User: The target is the peptidase S24-like protein from Eubacteriales.

Target sequence: MRNTSLEEELRSGKTCVSTTVGDSMEPMLRNRKDTIIIEPVHGRLKRYDLPLYRRPDGKYVLHRILHVKKNGYVICGDNRWWKENVPDEWIVGVVTEFYRGEEHIYITDRKYRLYVHLWCDFFWIRVLILRVKHILQRIKKK

Starting minibinder sequence: GPPNLSLFHNGLQIEVREGDTVADPLARNSERSPDDLRMLARLARAYFPVYRRRKREIEAAAAQ

Modelled complex:
């Protein structure tokens, strides 16, 4: 039949071209505006990769790898603050290209790689700064 | 054809036939809302360049 899921197509070795839904990867991937190209996964993924994975509750998530672990990954959305531990077996595909509107972007493009490194590094520095400010404010009040 | 590509919109597979241009998937789905058709048009415009690139790569490899 024709109602093959995206996961089933990826498992059969097909590349999938799909609309983006949700705001968890903004500002880079915009809700209902951008198009992603998802490839099957062969082997382990790397830091900053953009896997599609399926949670036990059946929801599909497209977030960014922050750290590679022995049997999984630490993953977080670009528009999120909380991390998730994602085992290898939840991974169903990985984004290799996308269109931001009409602009065609490869994950190997220098401008894209710069954005990803700064966004992830700046995100961590920003969180650290906010936590230090909270600690210093508590010390001052005591 | 041979490039092994699938097209999805909102988790549902969109039919693409051999010989299609960008206009054909849109025509087959003309009953959708204007917002859906705009998204589908963007999606189709992304799909066919990928299809053509992969077809060229297969043909170039065969000519080697």
């Amino acid at each position: 039949m024709r109602n093959t899921s995206l996961e089933e197509e990826l498992r059969s070795g097909k590349t999938c071209v799909s609309t983006t839904v949700g705001d968890s990867m903004e500002p880079m991937l915009r809700n209902r505006k951008d198009t992603i190209i998802i490839e099957p996964v062969h082997g382990r993924l790397k830091r900053y990769d953009l896997p599609l994975y399926r949670r036990p509750d059946g929801k599909y998530v497209l977030h960014r790898i922050l750290h590679v672990k022995k049997n999984g990954y630490v993953i977080c959305g670009d528009n999120r603050w909380w991390k998730e531990n994602v085992p290898d077996e939840w991974i169903v595909g990985v984004v290799t290209e996308f269109y931001r509107g009409e602009e065609h972007i490869y994950i190997t493009d220098r401008k894209y790689r710069l954005y990803v490194h700064l966004w992830c590094d700046f995100f961590w520095i920003r969180v650290l700064i906010l936590r230090v400010k909270h600690i210093l404010q508590r010390i001052k009040k005591k | 054809g041979p490039p092994n590509l699938s097209l999805f919109h909102n988790g549902l597979q969109i039919e693409v036939r051999e010989g299609d241009t960008v206009a054909d998937p849109l025509a087959r789905n003309s009953e959708r809302s204007p917002d859906d058709l705009r998204m589908l048009a963007r999606l189709a415009r992304a799909y066919f360049p990928v299809y053509r690139r992969r077809k060229r790569e297969i043909e170039a490899a065969a000519a080697q």

Model: Every structure and outcome here comes from computation rather than measurement.

User: What happens with A to W at position 46 of the binder?

Model: Predicted binding stays about the same. In the binder's second helix, A46 rests against target T35 and Y99. Tryptophan keeps both and reaches target E102, while binder L43 loses target T35 and binder residues 8 to 10 add contacts. The large ring is accommodated without a net benefit.

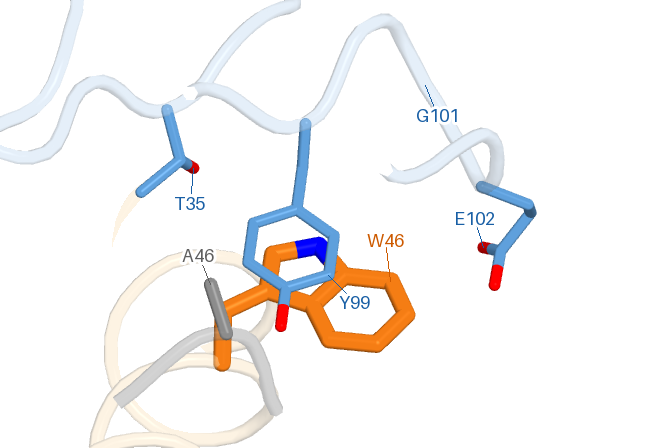
A to W at position 46 near target T35, Y99 and E102, with the old side chain gray, the new one orange and target residues blue. Here and below, any dashes link polar atoms that lie close in one sampled model; only those that persist from model to model count as bonds in the text.

User: And N to H at position 10?

Model: The modelled interface is essentially unchanged. This loop residue hydrogen bonds to target T19 through backbone, a link that survives with histidine. The starting design remains the parent sequence.

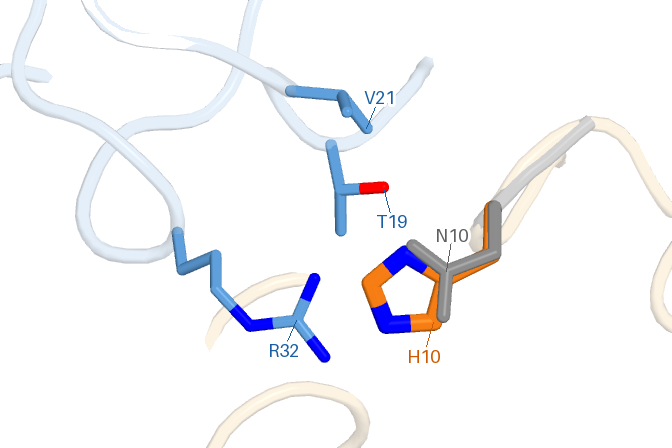
N to H at position 10, with target T19, V21 and R32.

User: How does R to H at position 53 fare?

Model: This candidate is predicted to bind worse. From the second helix, R53 forms a salt bridge with target E97 and a hydrogen bond with target Y106. The histidine variant cannot be placed reliably, but a shorter, mostly neutral side chain would plausibly struggle to keep those links.

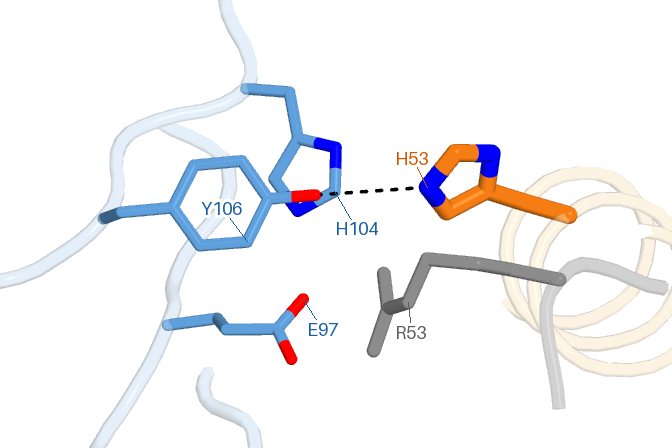
R to H at position 53, with target E97, H104 and Y106.

User: What about S to M at position 6?

Model: Predicted binding holds level. S6, in the binder's first strand, pairs its backbone with target T15 and V17 and hydrogen bonds to target E9. Methionine gives up the E9 bond but lies against target E9 and K14, and the strand pairing persists.

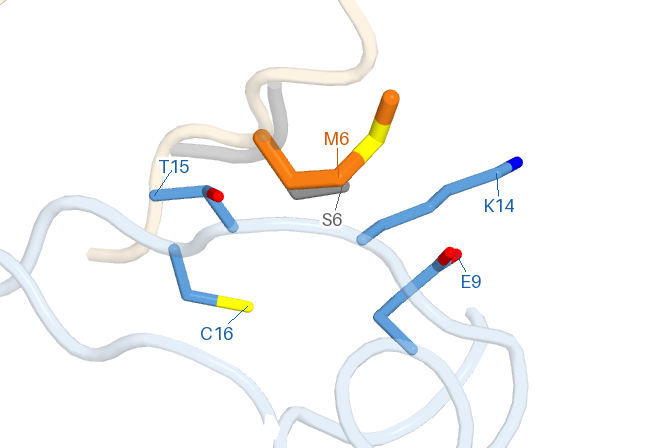
S to M at position 6, with target E9, K14, T15 and C16.

User: What does N to D at position 4 do?

Model: It makes little difference to the modelled interface. Either residue, in the first strand, touches target K14 and pairs its backbone with target T15. The added negative charge yields no salt bridge with that lysine.

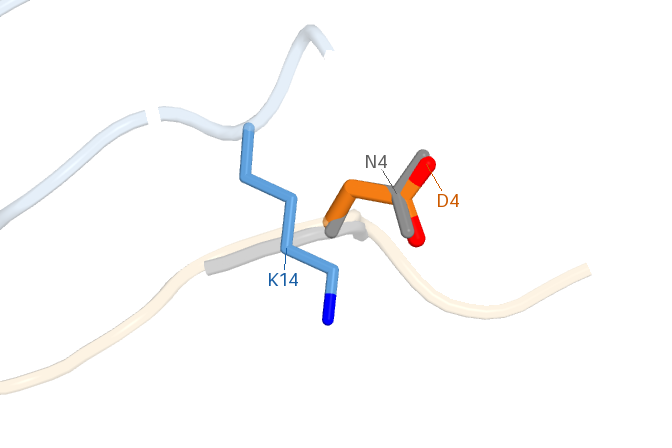
N to D at position 4, beside target K14.

User: And L to Y at position 43?

Model: Predicted binding is weaker. L43 points from the second helix toward target V17, S18, T19 and T35. With tyrosine, no dependable arrangement of the complex emerges. One inference is that there is too little room for its ring against these target strands.

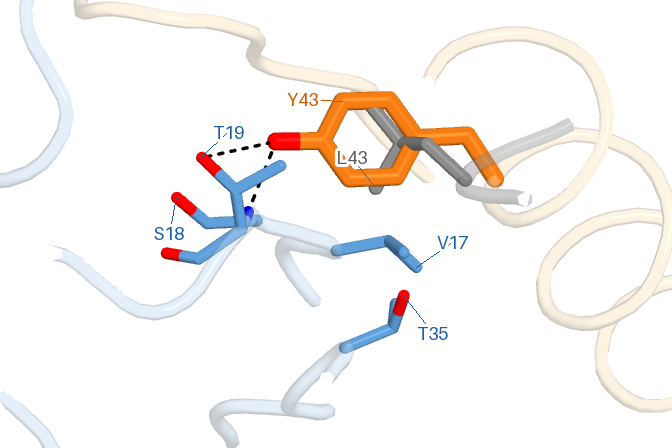
L to Y at position 43, with target V17, S18, T19 and T35.

User: How about R to L at position 45?

Model: The candidate is predicted to bind about as well as the parent sequence. R45, in the second helix, forms a salt bridge with target E102, whereas leucine finds no lasting partner. That bridge therefore seems dispensable.

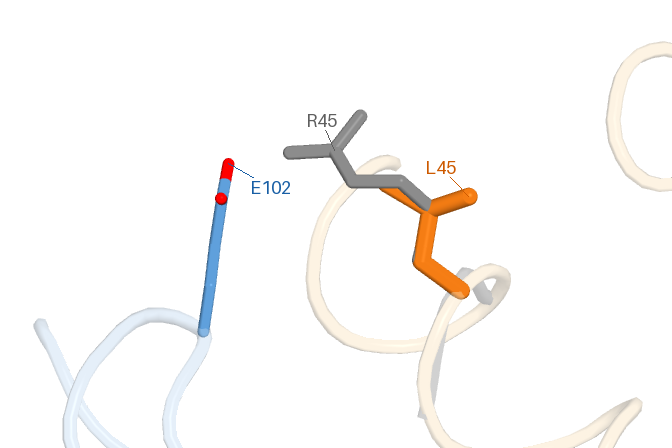
R to L at position 45, beside target E102.

User: What follows from L to H at position 5?

Model: The modelled interface deteriorates. L5 lies against target T15, within the binder strand that pairs with the target. Placement of the histidine variant is uncertain, so its contacts are unknown, but a polar ring may suit this spot less than a nonpolar chain.

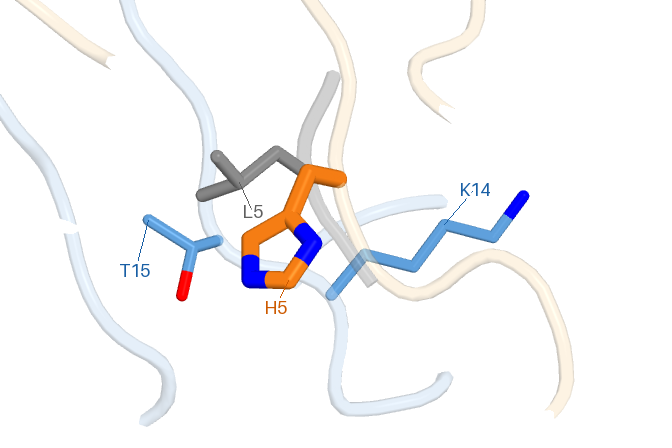
L to H at position 5, with target K14 and T15.

User: And L to D at position 12?

Model: Predicted binding is stronger, and this candidate becomes the parent sequence. Neither residue at this loop position holds a steady contact with the target, and elsewhere binder M39 loses its contact with target T19. The contacts do not explain the gain, though aspartate might favor the loop's shape or its exposure to water.

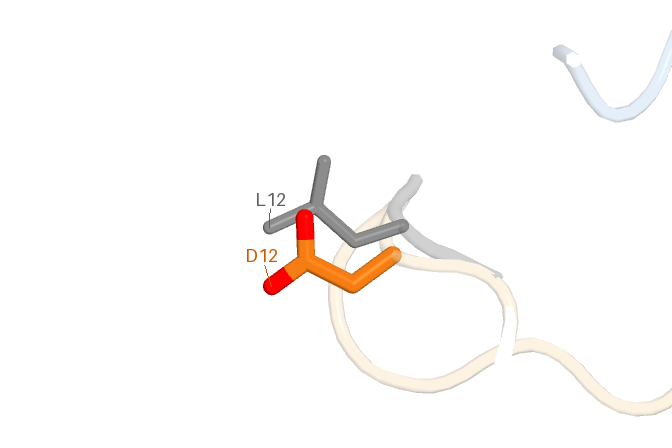
L to D at position 12, with no target residue close enough to draw.

User: What about Q to D at position 13?

Model: This one is predicted to bind worse, so Q13 stays. The loop glutamine only grazes target R2, T4 and E9, and aspartate still brushes R2 and T4. A negative charge near target E9 and beside binder D12 may be unfavorable, but such faint contacts are thin evidence.

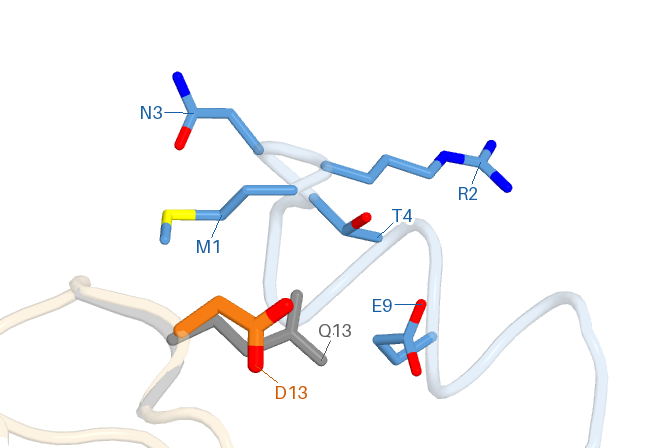
Q to D at position 13, with target R2, T4 and E9.

User: How does N to H at position 10 fare in the current parent sequence?

Model: Predicted binding is far weaker, and the mutation is dropped. N10 has its backbone hydrogen bond with target T19, while the histidine variant has no trustworthy placement. The same mutation is neutral alongside binder L12, which suggests that positions 10 and 12 jointly influence the loop.

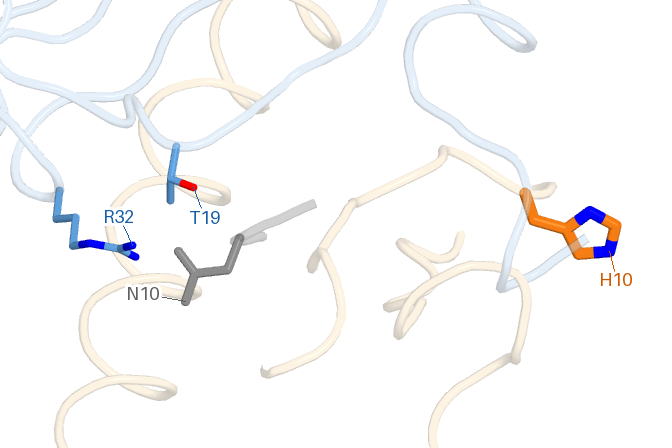
N to H at position 10, laid onto the parent sequence's pose, with target T19 and R32.

User: What happens with N to R at position 4?

Model: The modelled interface improves, and R4 joins D12 in the parent sequence. Arginine keeps the contact with target K14 and the backbone pairing with target T15. Elsewhere, binder D36 gains a salt bridge with target R32, while binder L5 loses target V17. With the local contacts unchanged, the benefit may be indirect.

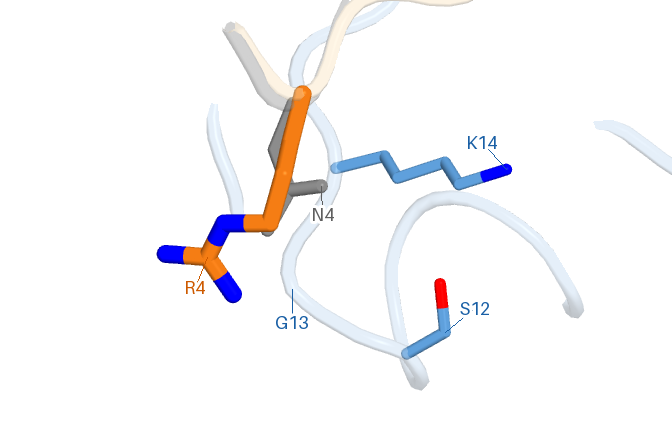
N to R at position 4, with target S12, G13 and K14.

User: And L to A at position 43?

Model: This candidate is predicted to bind far better, and A43 is carried forward. Leucine presses against target V17, S18 and T19, whereas alanine only skims target V17, T19 and T35. Meanwhile, binder L5 regains target V17, binder H9 hydrogen bonds to target T19, and binder R42 meets target K33. Given the setback with tyrosine, a small side chain here probably lets the surrounding interface settle.

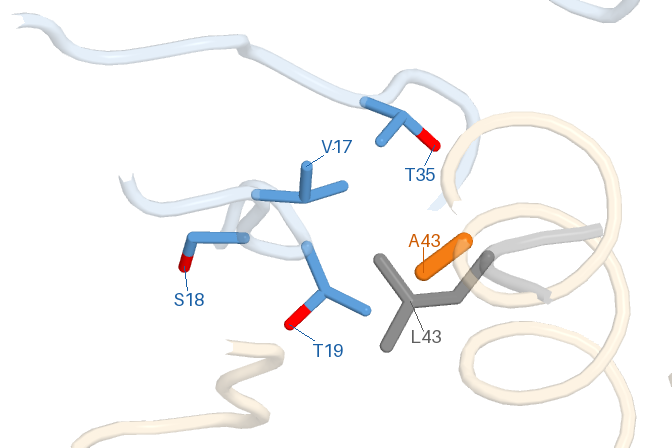
L to A at position 43, with target V17, S18, T19 and T35.

User: What does P to V at position 25 do?

Model: Predicted binding hardly moves. The position belongs to the binder's first helix, where neither proline nor valine makes a sustained contact with the target.

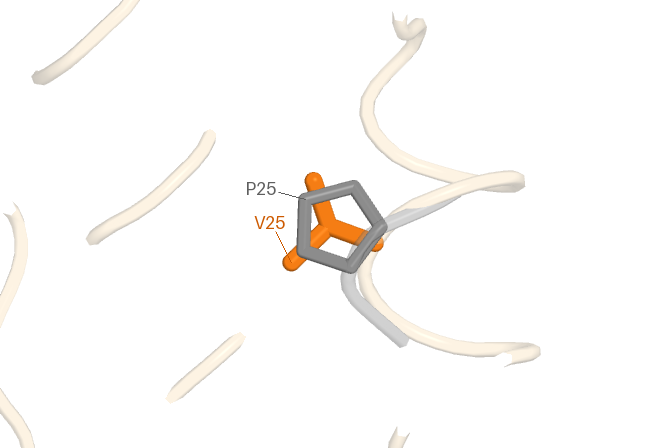
P to V at position 25, with no target residue near enough to show.

User: How about P to W at position 49?

Model: The modelled interface is no better or worse. P49, in the second helix, scarcely reaches target Y99, and tryptophan makes fuller contact with it. Binder N10 gains target V21, but binder L5 loses target V17, so the changes may offset each other.

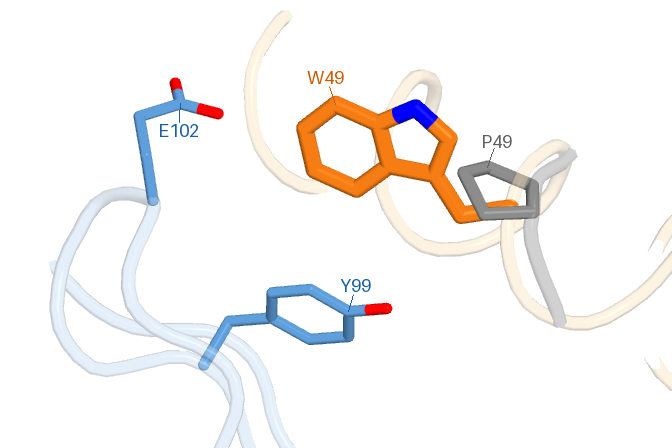
P to W at position 49, with target Y99 and E102.

User: And L to V at position 5?

Model: Predicted binding is comparable. Leucine touches target T15 and V17, while the shorter valine keeps only T15 and binder V50 picks up target V17. Set beside the histidine result, this suggests that nonpolar character matters more than exact length at this strand position.

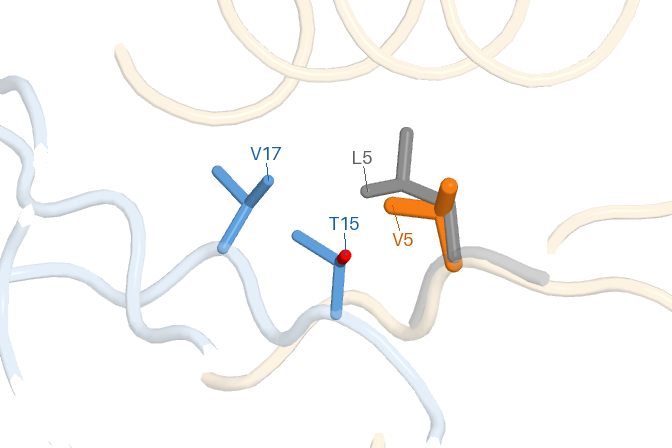
L to V at position 5, with target T15 and V17.

User: What comes of F to I at position 8?

Model: The candidate is predicted to bind similarly. From the first strand, F8 contacts target S5, L6, E9, C16 and S18. Isoleucine lets go of S5 and E9 but retains the rest, along with backbone pairing to target V17 and T19. A new backbone hydrogen bond between binder G11 and target L6 may compensate.

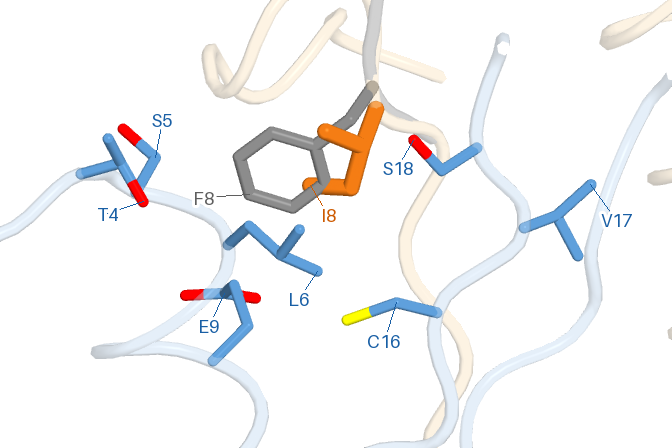
F to I at position 8, with target S5, L6, E9, C16 and S18.

User: What about R to W at position 42?

Model: There is no appreciable change in predicted binding. R42, in the second helix, bonds to the backbone of target R32 and touches target K33. Tryptophan instead lies against target G101 and E102. Binder R38 takes over the backbone bond, and binder R45 loses its bridge to target E102.

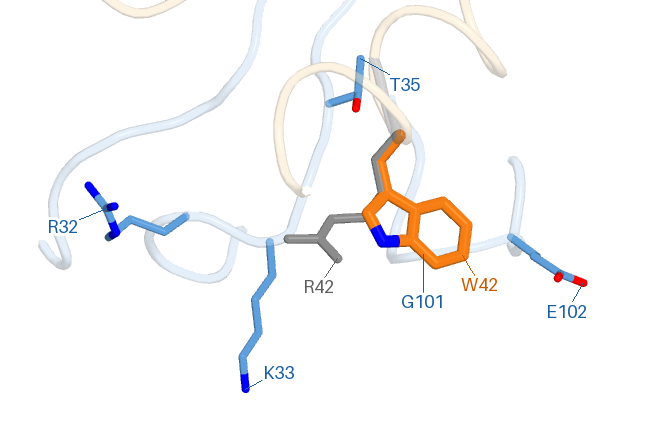
R to W at position 42, with target R32, K33, G101 and E102.

User: And D to E at position 35?

Model: The modelled interface comes out about even. Both acids reach from the second helix to form a salt bridge with target R32. The longer glutamate also rests against that arginine, without an evident advantage.

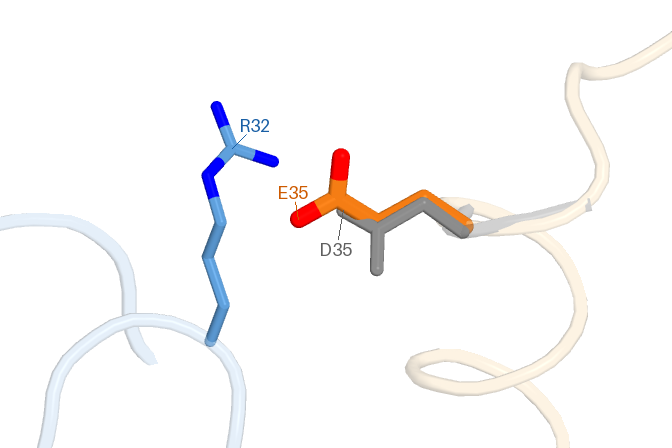
D to E at position 35, beside target R32.

User: Which candidate is best overall?

Model: It is the one combining N to R at position 4, L to D at position 12 and L to A at position 43. It is predicted to bind far better than the start, and its interface is modelled with confidence.

Final sequence: GPPRLSLFHNGDQIEVREGDTVADPLARNSERSPDDLRMLARAARAYFPVYRRRKREIEAAAAQ

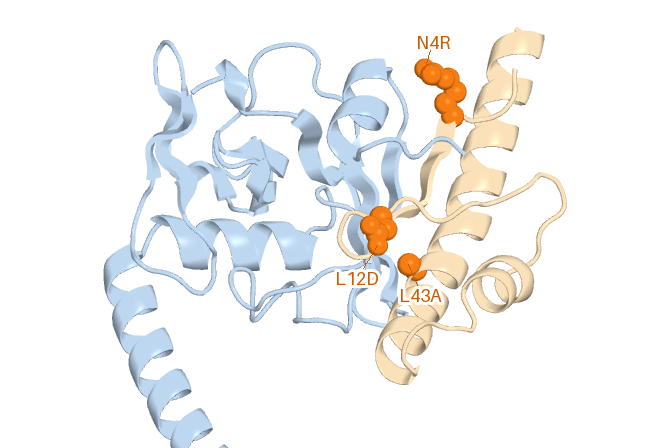
The whole final complex, with the target pale blue, the binder pale orange and side chains that differ from the start as orange spheres.

User: What does this target want from a binder?

Model: The predictions favor a binder strand, positions 4 to 8, whose backbone pairs with target T15, V17 and T19. Nonpolar side chains suit position 5 (leucine or valine) and position 8 (phenylalanine or isoleucine). Arginine is favored at position 4, where in the final complex it also bonds to the backbone of target S12. In the following binder loop, the preferred combination is N10, D12 and Q13, with that glutamine ending up hydrogen bonded to target T4.

Along the second helix, the predictions favor a small residue at position 43 and arginine at position 53, facing target E97 and Y106. Binder D35 and D36 pair with target R32, binder R54 with target E39 and E97, and binder Y47 covers target V17, though no candidate tests whether these contacts are needed. Tryptophan at position 42, 46 or 49 brings no predicted gain.

The binder substitutions to avoid are tyrosine at 43, histidine at 5 or 53 and, with D12 present, histidine at 10 or aspartate at 13.